Our target is a RimI-family acetyltransferase from Marinomonas, possibly a single domain of the full protein. The site stretches across a set of strands and the helices and loops around them, and we approach it with a 64-residue minibinder.

The target: MNIRTLQPSDMEAASAVCLAAFHHSVASSLPDEGIATFRNIAMPESFRERMAKDTVMLVAEVENKVVGVAELRDGCHVSMLFVSPDQQKQGIGKALFNGLLQQVRSNKITVSASLSSVPAYQKYGFGISGNVGQIAGLIFQPMEMTIF

The starting binder: MKLSFEERKARLIRWIERLDEEDEDGGGDDVGAYIFDLESLQSLFTEEEWEEKMREMKKNSKNQ

Modelled complex:
């Protein structure tokens, strides 16, 4: 397993991983609007746009295949963390998160978690920081952690 | 005496690395974070579209 910076040549594979993981774990709990919104977030062009901003973008690679994607925005906000459904339970999500932590620049780290992922973020040390919200069809739980 | 920010980060990273040894039934690999900050989400919409999304969010909060 190798954690590395996402390159422009990875955008199609990264998009495919994020969509597969989203449909596997999240999409069934969302209205059609939320599914369309996430497809827009995960399209290759949107990765390119985020790459031009303060976004750390990492991929996890196994046997030269992209199997995980992670993003950290503004040095403090986890904005993407997905692992291919057929590669889960192998520590890939943990390795990606640790890769993002290397680049964190704030004592406070935040995430807007899908409801199914809340327990995983709690294991990493996040706590619930606000009420469940919904915007553009995406249902999320605000969470945060502090580095003491 | 006082841990630097980088030292505190390193401690957290090492603590997370050890989680697998304490979690026999599952990992954190099924992790979804699909909203980057509101400003970045807002950039996917025109100003009019975003204002409508915010109105919808406020209606839903009012019912709670």

Every structure and binding effect here is calculated, and only experiments could confirm them. Throughout, the residues we change are the binder's, and the partners they touch are the target's.

## Step 1: Helix 1 and distant positions

We begin with p.Phe5Val, p.Leu12Phe, p.Phe45Tyr and p.Lys53Ala. In helix 1, Phe5 lies against the Val104–Asn107 loop, and Leu12 against Leu101, Met145 and Ile147. Phe45 and Lys53 touch Ala136, the lysine also pairing with Glu33.

Predicted affinity falls. No reliable pose emerges, so we cannot locate the cause.

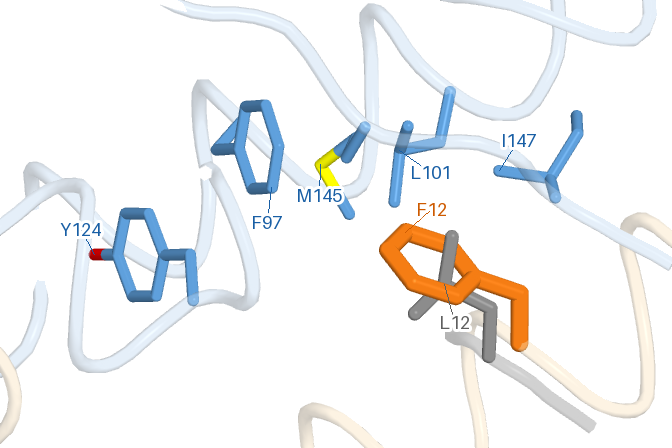
Here is p.Leu12Phe near Leu101, Met145 and Ile147, with the old side chain gray, the new orange and target residues blue. These views use one predicted model apiece and draw its polar contacts as dashes; the text follows the consensus of the predictions, so the two can differ.

## Step 2: Polar contacts

Next come p.Arg8Gln, p.Lys9Phe, p.Asp29Glu and p.Met54Arg. Arg8 hydrogen-bonds to Asn107, Lys9 to the backbone around Gln102, and Asp29 to the Lys89–Gly93 backbone. Met54 grazes Ile135.

Again predicted affinity falls, and the placement is uncertain. Disrupted hydrogen bonds are one possible reason.

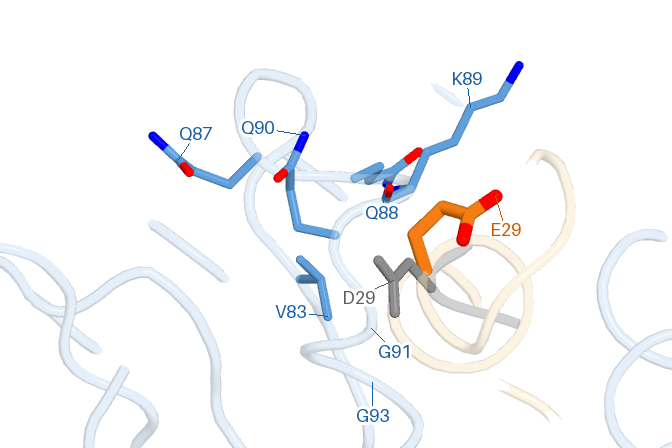
We see p.Asp29Glu beside Lys89, Gln90 and Gly91.

## Step 3: Around the central loop

Consider p.Gly28Ala, p.Gly32Val, p.Ala33His and p.Ile35Phe. The glycines bond through their backbones, Gly28 to Tyr124 and Gly32 to Ser114 and Ser117. Ala33 touches Met80, and Ile35 brushes Ser79.

Predicted affinity holds steady. Val32 reaches Val26, His33 meets Leu81 and Phe35 finds Ile41, yet the extra packing brings no clear gain.

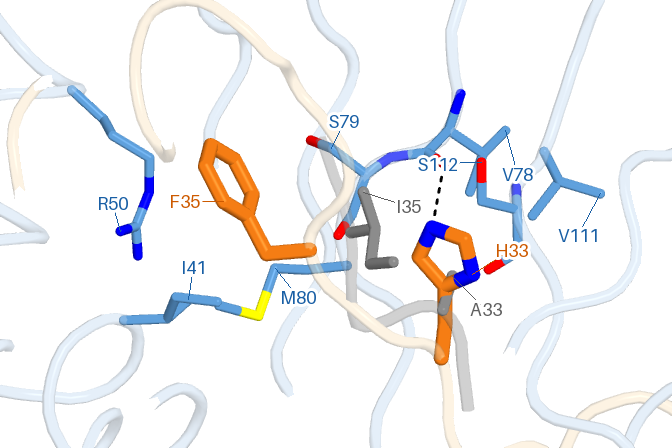
This shows p.Ala33His and p.Ile35Phe near Ile41, Ser79 and Met80.

## Step 4: Aromatic positions

Now take p.Trp15Leu, p.Ala33Tyr, p.Tyr34Met and p.Ser40Thr. Trp15 rests on Tyr124, Ala33 on Met80, and Tyr34 on Val26 and Leu138, while Ser40 bonds to Arg73.

Predicted affinity barely moves. Leu15 loses contact, Met34 meets Ser79 and Thr40 meets Arg50. Tyr33 inherits much of the old tyrosine's site, perhaps compensating.

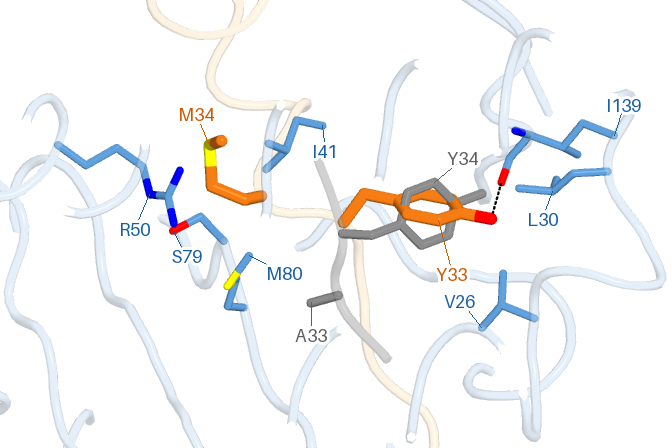
Here p.Tyr34Met and p.Ala33Tyr appear with Val26, Leu30 and Ser79.

## Step 5: Redistributing bulk

We try p.Gly26Pro, p.Gly32Leu, p.Tyr34Ala and p.Asn60Gln. Gly26 skims Lys89, Gly32 bonds to Ser114, Tyr34 covers Val26 and Leu138, and Asn60 has no steady partner.

Predicted affinity rises, giving a new running best. Notice how the loop shifts. Leu32 settles among Leu81, Ala120, Tyr121 and Tyr124, and Ala33 takes over the Ser114 backbone bond. Ala34 tucks against Val78 and Met80, pairing backbones with Leu81. Pro26 and Gln60 touch little, so the loop's new seating probably explains the gain.

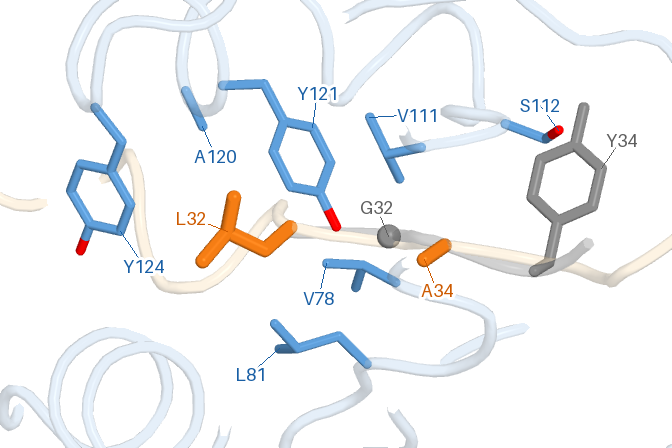
With the old binder laid onto the new pose, p.Tyr34Ala and p.Gly32Leu appear near Val78, Leu81 and Tyr121.

## Step 6: Position 35

Here p.Ile35Phe stands alone, at a loop residue that pairs backbones with Ser112.

Predicted affinity is essentially unchanged, and we keep isoleucine. The ring packs on Phe38, Phe82 and Leu138, possibly just offsetting the lost backbone bond.

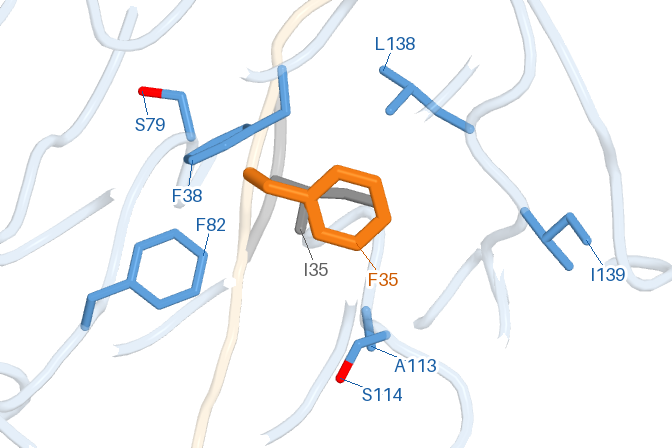
We see p.Ile35Phe among Phe38, Phe82 and Leu138.

## Step 7: Position 33

Next is p.Ala33His by itself. The alanine touches Phe82, its backbone bonding to Ser114 and Ser117.

Predicted affinity rises, and histidine joins the running best. It preserves those contacts and reaches Val26, plausibly filling space that alanine leaves empty.

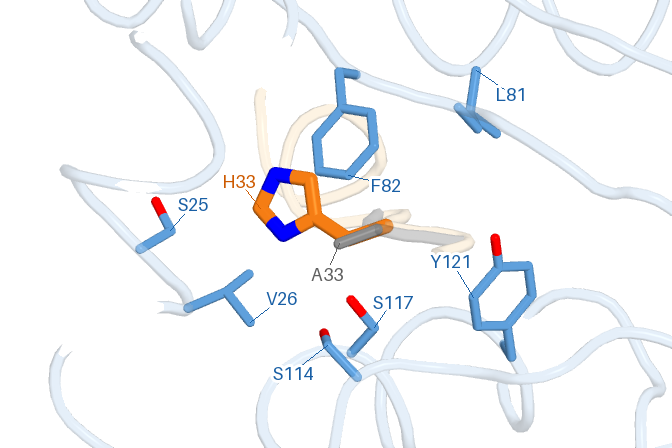
This shows p.Ala33His with Val26, Phe82 and Ser114.

## Step 8: Helices 2, 3 and 4

We combine p.Gly27Ser, p.Val31Gly, p.Ser40Thr and p.Met57Tyr. Gly27 grazes Lys89, Val31's backbone bonds to Ser117, Ser40 contacts Arg50 and Arg73, and Met57 lies on Gln134, Ile135 and Phe140.

Predicted affinity rises, so all four carry forward. Ser27 and Gly31 touch little, Thr40 adds Ile41, and Tyr57 covers Gly133, Ile135 and Phe140. Binder His33 also gains bonds to Ser114 and Tyr121. Broader packing or a better-seated loop could be responsible.

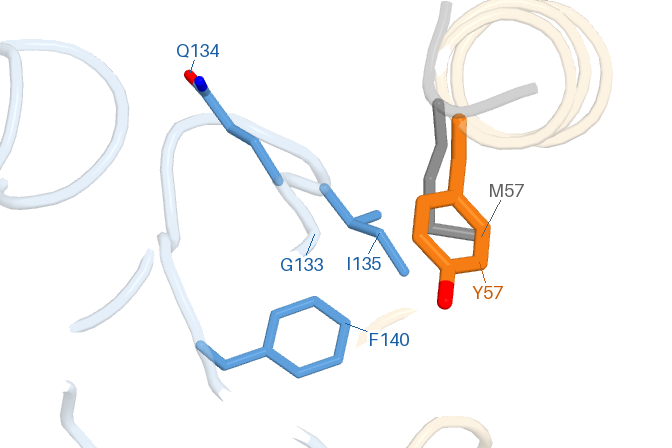
Here is p.Met57Tyr beside Gly133, Ile135 and Phe140.

## Step 9: Methionines and a leucine

Now come p.Leu12Met, p.Asp23Leu, p.Ala34Met and p.Phe36Met. Leu12 contacts Leu101, Met145 and Ile147, and Asp23 brushes Lys123. Ala34 and Phe36 pair backbones with Leu81 and Ser79, respectively.

Predicted affinity falls sharply. Leu23 packs on Lys123, but Met12 retains only Met145, and both backbone pairings vanish. Methionine's flexibility apparently cannot replace the original fit.

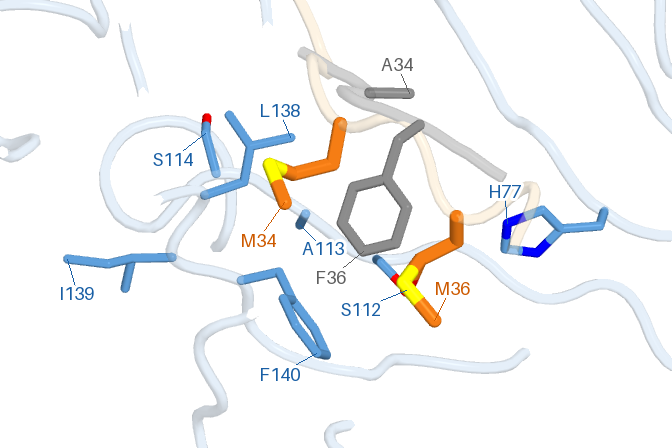
We see p.Ala34Met and p.Phe36Met near Ser112, Leu138 and Phe140.

## Step 10: The interface edges

Consider p.Lys9Val, p.Glu24Gly, p.Gly28Arg and p.Ser61Gln. Lys9 bonds to the Gln102 and Val104 backbones; the others lack steady partners.

Predicted affinity rises, and this becomes the running best. Val9 packs on Leu101 and Ile147, Gln61 bonds to Val132's backbone, and Gly24 stays free. Arg28 touches Lys123 despite their like charges. The new hydrophobic contact may help, though no change is tested alone.

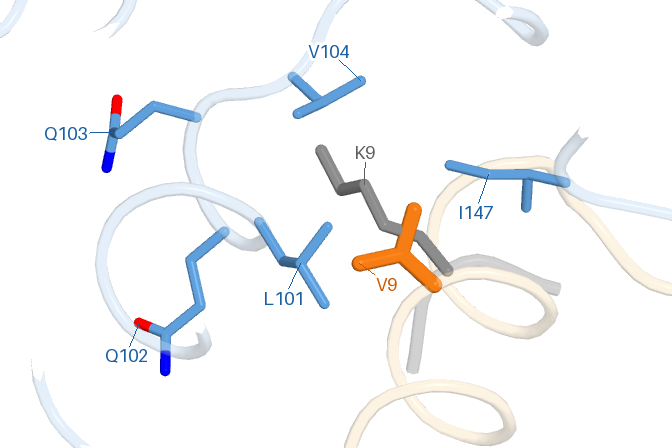
This shows p.Lys9Val near Leu101, Gln102 and Ile147.

## Step 11: Helices 1 and 4

We try p.Ile16Val, p.Glu17Met, p.Lys53Gly and p.Tyr57Leu. Ile16 packs on Lys94, Phe97 and Tyr124, and Glu17's backbone bonds to Lys94. Lys53 pairs with Glu33, and Tyr57 covers Ile135 and Phe140.

The fall in predicted affinity is large. Val16, Met17 and Leu57 keep their partners, but Gly53 loses the salt bridge. Glycine may also loosen helix 4, whose Gln60 and Gln61 lose contacts.

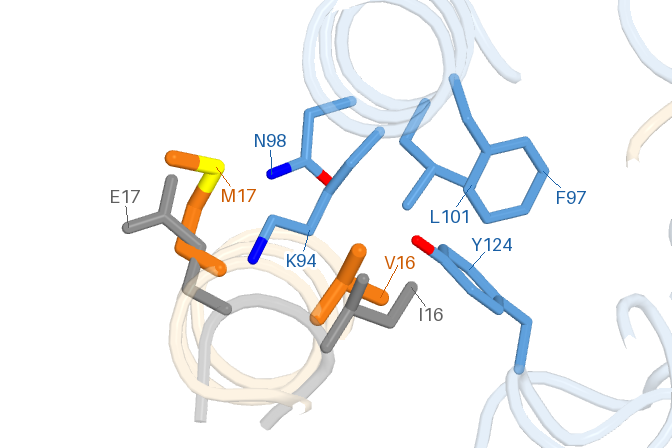
Here p.Ile16Val and p.Glu17Met appear with Lys94, Phe97 and Asn98.

## Step 12: Across the interface

Next are p.Phe5Leu, p.Asp29Ile, p.Ala34Ile and p.Tyr57Lys. Phe5 spans Val104–Asn107, Asp29 bonds to Gly91, Ala34 pairs with Leu81, and Tyr57 covers Ile135 and Phe140.

Predicted affinity falls steeply. Leu5 and Lys57 cover less, Ile29 trades its hydrogen bond for packing, and Ile34 moves to Ser114 and Leu138, suggesting it cannot fit alanine's space.

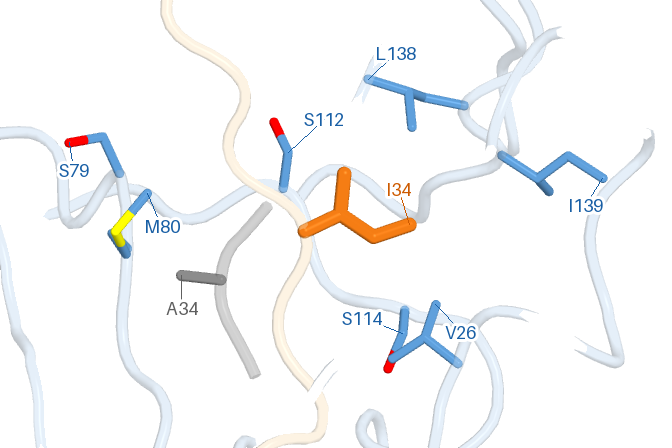
We see p.Ala34Ile near Met80, Ser114 and Leu138.

## Step 13: Phe5 and the loop

Take p.Phe5Leu again, with p.Leu32Pro, p.Ala34Gln and p.Ile35Phe. Phe5 spans Val104–Asn107, Leu32 reaches Tyr124, and Ala34 and Ile35 pair backbones with Leu81 and Ser112.

Predicted affinity falls a long way. Leu5 covers less, Pro32 loses Ala120 and Tyr124, and Phe35 swings toward Met80. Gln34 keeps its backbone bond but loses alanine's packing. The loop probably sits less snugly.

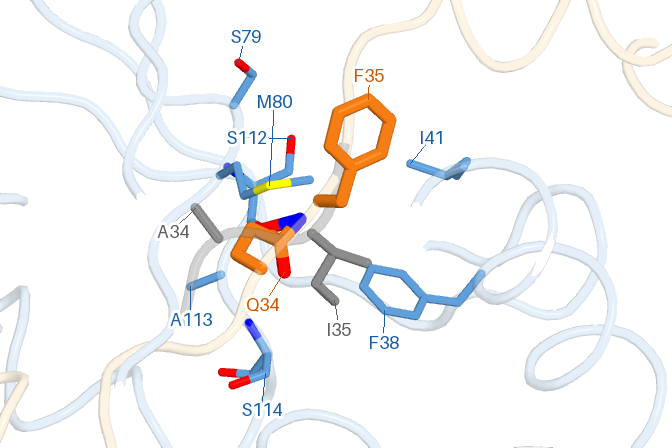
This shows p.Ala34Gln and p.Ile35Phe near Phe38, Met80 and Ala113.

## Step 14: Position 44

In helix 3, p.Leu44Val shortens a side chain touching Asn40.

Predicted affinity stays level, and leucine remains. Valine touches Asn40 and Ile41, so either size seems acceptable.

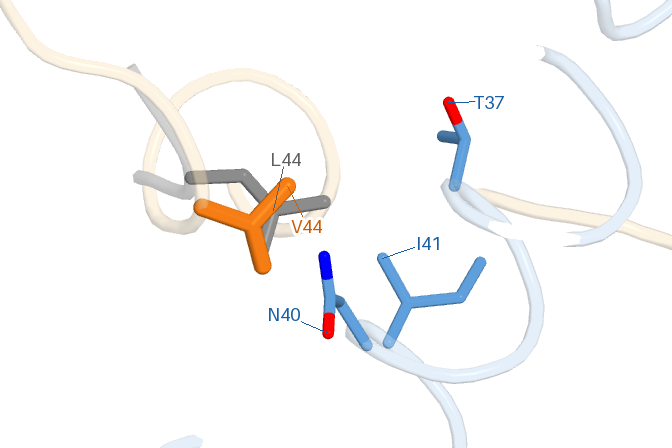
Here is p.Leu44Val beside Thr37, Asn40 and Ile41.

## Step 15: Branching and charge

We combine p.Leu12Val, p.Ala34Val, p.Asp37His and p.Leu41Ile. Leu12 packs on Leu101, Met145 and Ile147, Ala34 against Val78, and Leu41 on Ile135. Asp37 forms a salt bridge with Arg73.

Predicted affinity falls heavily. Val12 hardly reaches its partners, His37 gives up the salt bridge, and binder Ile41 moves to Leu138. Val34 touches more residues but loses the Leu81 backbone bond, a reminder that more contact need not mean better fit.

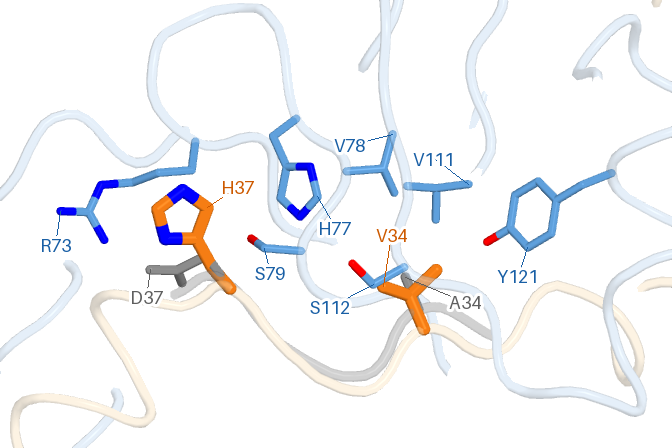
We see p.Ala34Val and p.Asp37His near Arg73, Val78 and Ser79.

## Step 16: Position 15

With p.Trp15Tyr we replace a helix 1 ring resting on Tyr124.

Predicted affinity shows no real change, so tryptophan stays. Tyrosine bonds to Lys123's backbone instead, apparently an even trade.

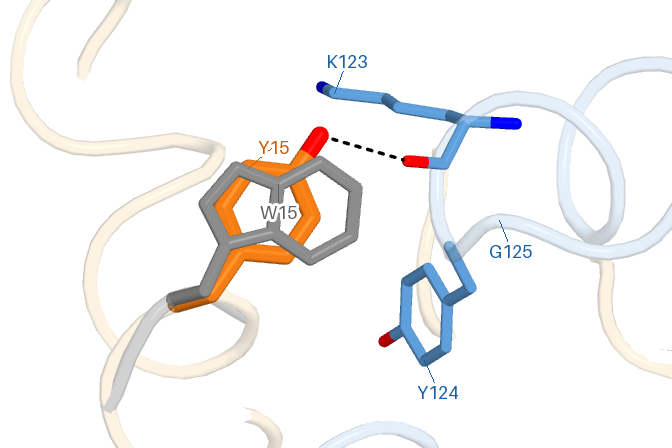
This shows p.Trp15Tyr beside Lys123 and Tyr124.

## Step 17: Helices 1 and 2, and Phe36

Now come p.Val9His, p.Ile13Leu, p.Arg28Lys and p.Phe36Ala. Val9 and Ile13 share Leu101, Arg28 touches Lys123, and Phe36 packs on Ser112, Leu138 and Phe140.

We get a steep fall in predicted affinity. His9 loses Ile147, Leu13 shifts toward Gln102, and Lys28 disengages. Ala36 keeps its Ser79 backbone bond but abandons the ring's hydrophobic site, a likely cost.

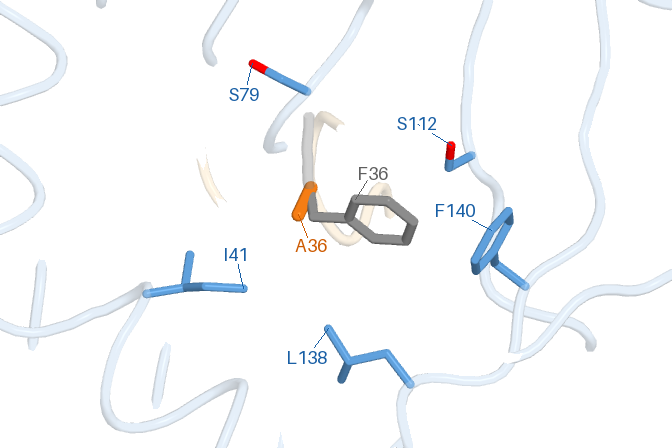
Here is p.Phe36Ala near Ser112, Leu138 and Phe140.

## Step 18: Neighbors in the loop

Consider p.Pro26Gly, p.His33Tyr, p.Ala34His and p.Ile35Val. Pro26 touches Lys89, while His33, Ala34 and Ile35 pair backbones with Ser114, Leu81 and Ser112, respectively.

Predicted affinity falls markedly. Gly26 and Tyr33 make only glancing contact, His34 moves to Ser114, and Val35 to Val78. All three pairings disappear, suggesting the larger rings displace the loop.

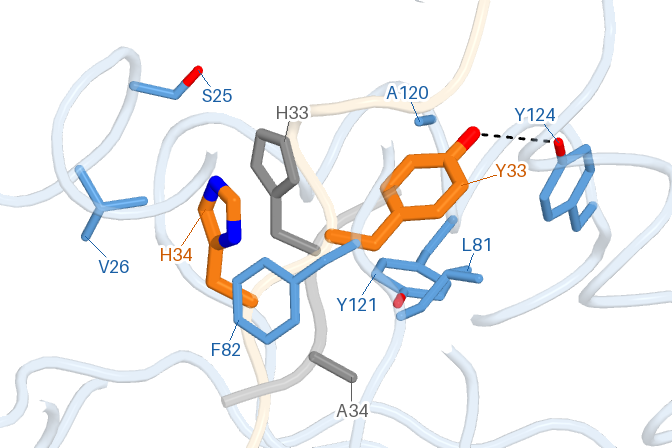
We see p.His33Tyr and p.Ala34His near Leu81, Phe82 and Tyr121.

## Step 19: Position 33 again

We try p.His33Asn, where histidine packs on Val26 and Phe82 and bonds to Ser114.

Predicted affinity is about the same, and we keep histidine. Asparagine preserves that packing and the backbone pairing with Ser114, so the ring itself seems dispensable.

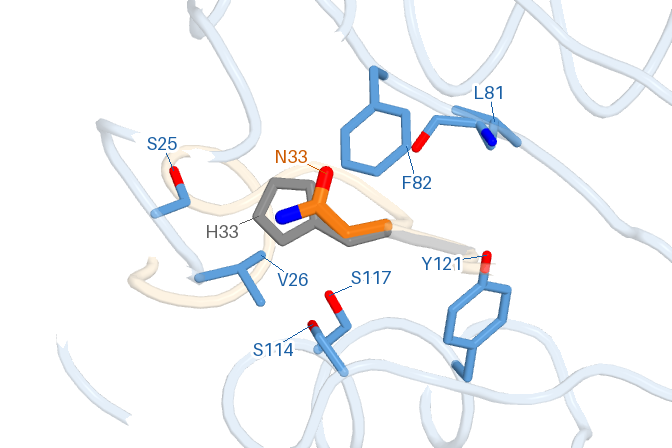
This shows p.His33Asn with Val26, Phe82 and Ser114.

## What this target wants

The overall best comes from step 10 and carries the changes of steps 5, 7, 8 and 10. Its interface is confidently modelled, and its predicted affinity is far above the start's.

Its sequence: MKLSFEERVARLIRWIERLDEEDGDPSRDDGLHAIFDLETLQSLFTEEEWEEKMREYKKQQKNQ

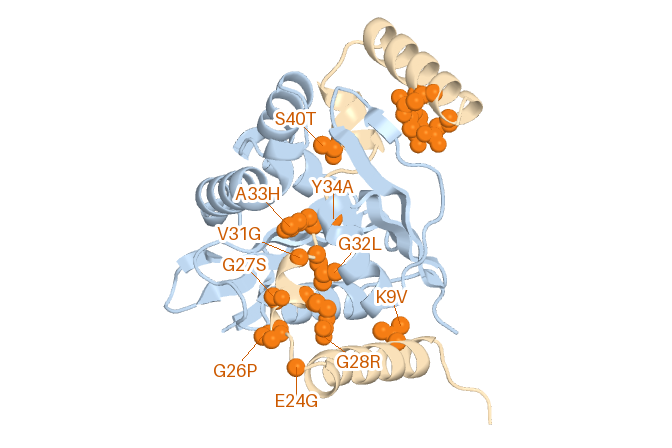
The final complex shows the target in pale blue, the binder in pale orange and side chains differing from the start as orange spheres.

The predictions favor a binder loop that pairs its backbone with target Ser79, Leu81, Ser112 and Ser114. That loop suits leucine at 32, histidine or asparagine at 33, alanine at 34, isoleucine or phenylalanine at 35, and phenylalanine at 36.

On one side, they favor a hydrophobic helix face, with binder Phe5, Val9, Leu12 and Ile16 covering the target's Phe97, Leu101 and Ile147. On the other, binder Tyr57 covers Ile135 and Phe140. Binder Asp29 bonds to the target's backbone, and Asp20, Asp37 and Lys53 meet opposite charges. Positions 15 and 44 tolerate the conservative swaps tried.

Above all, the predictions argue against enlarging position 34 once the loop is seated, and also against trimming the hydrophobic anchors or removing salt bridges. Those changes always come with others, so each warning remains an inference.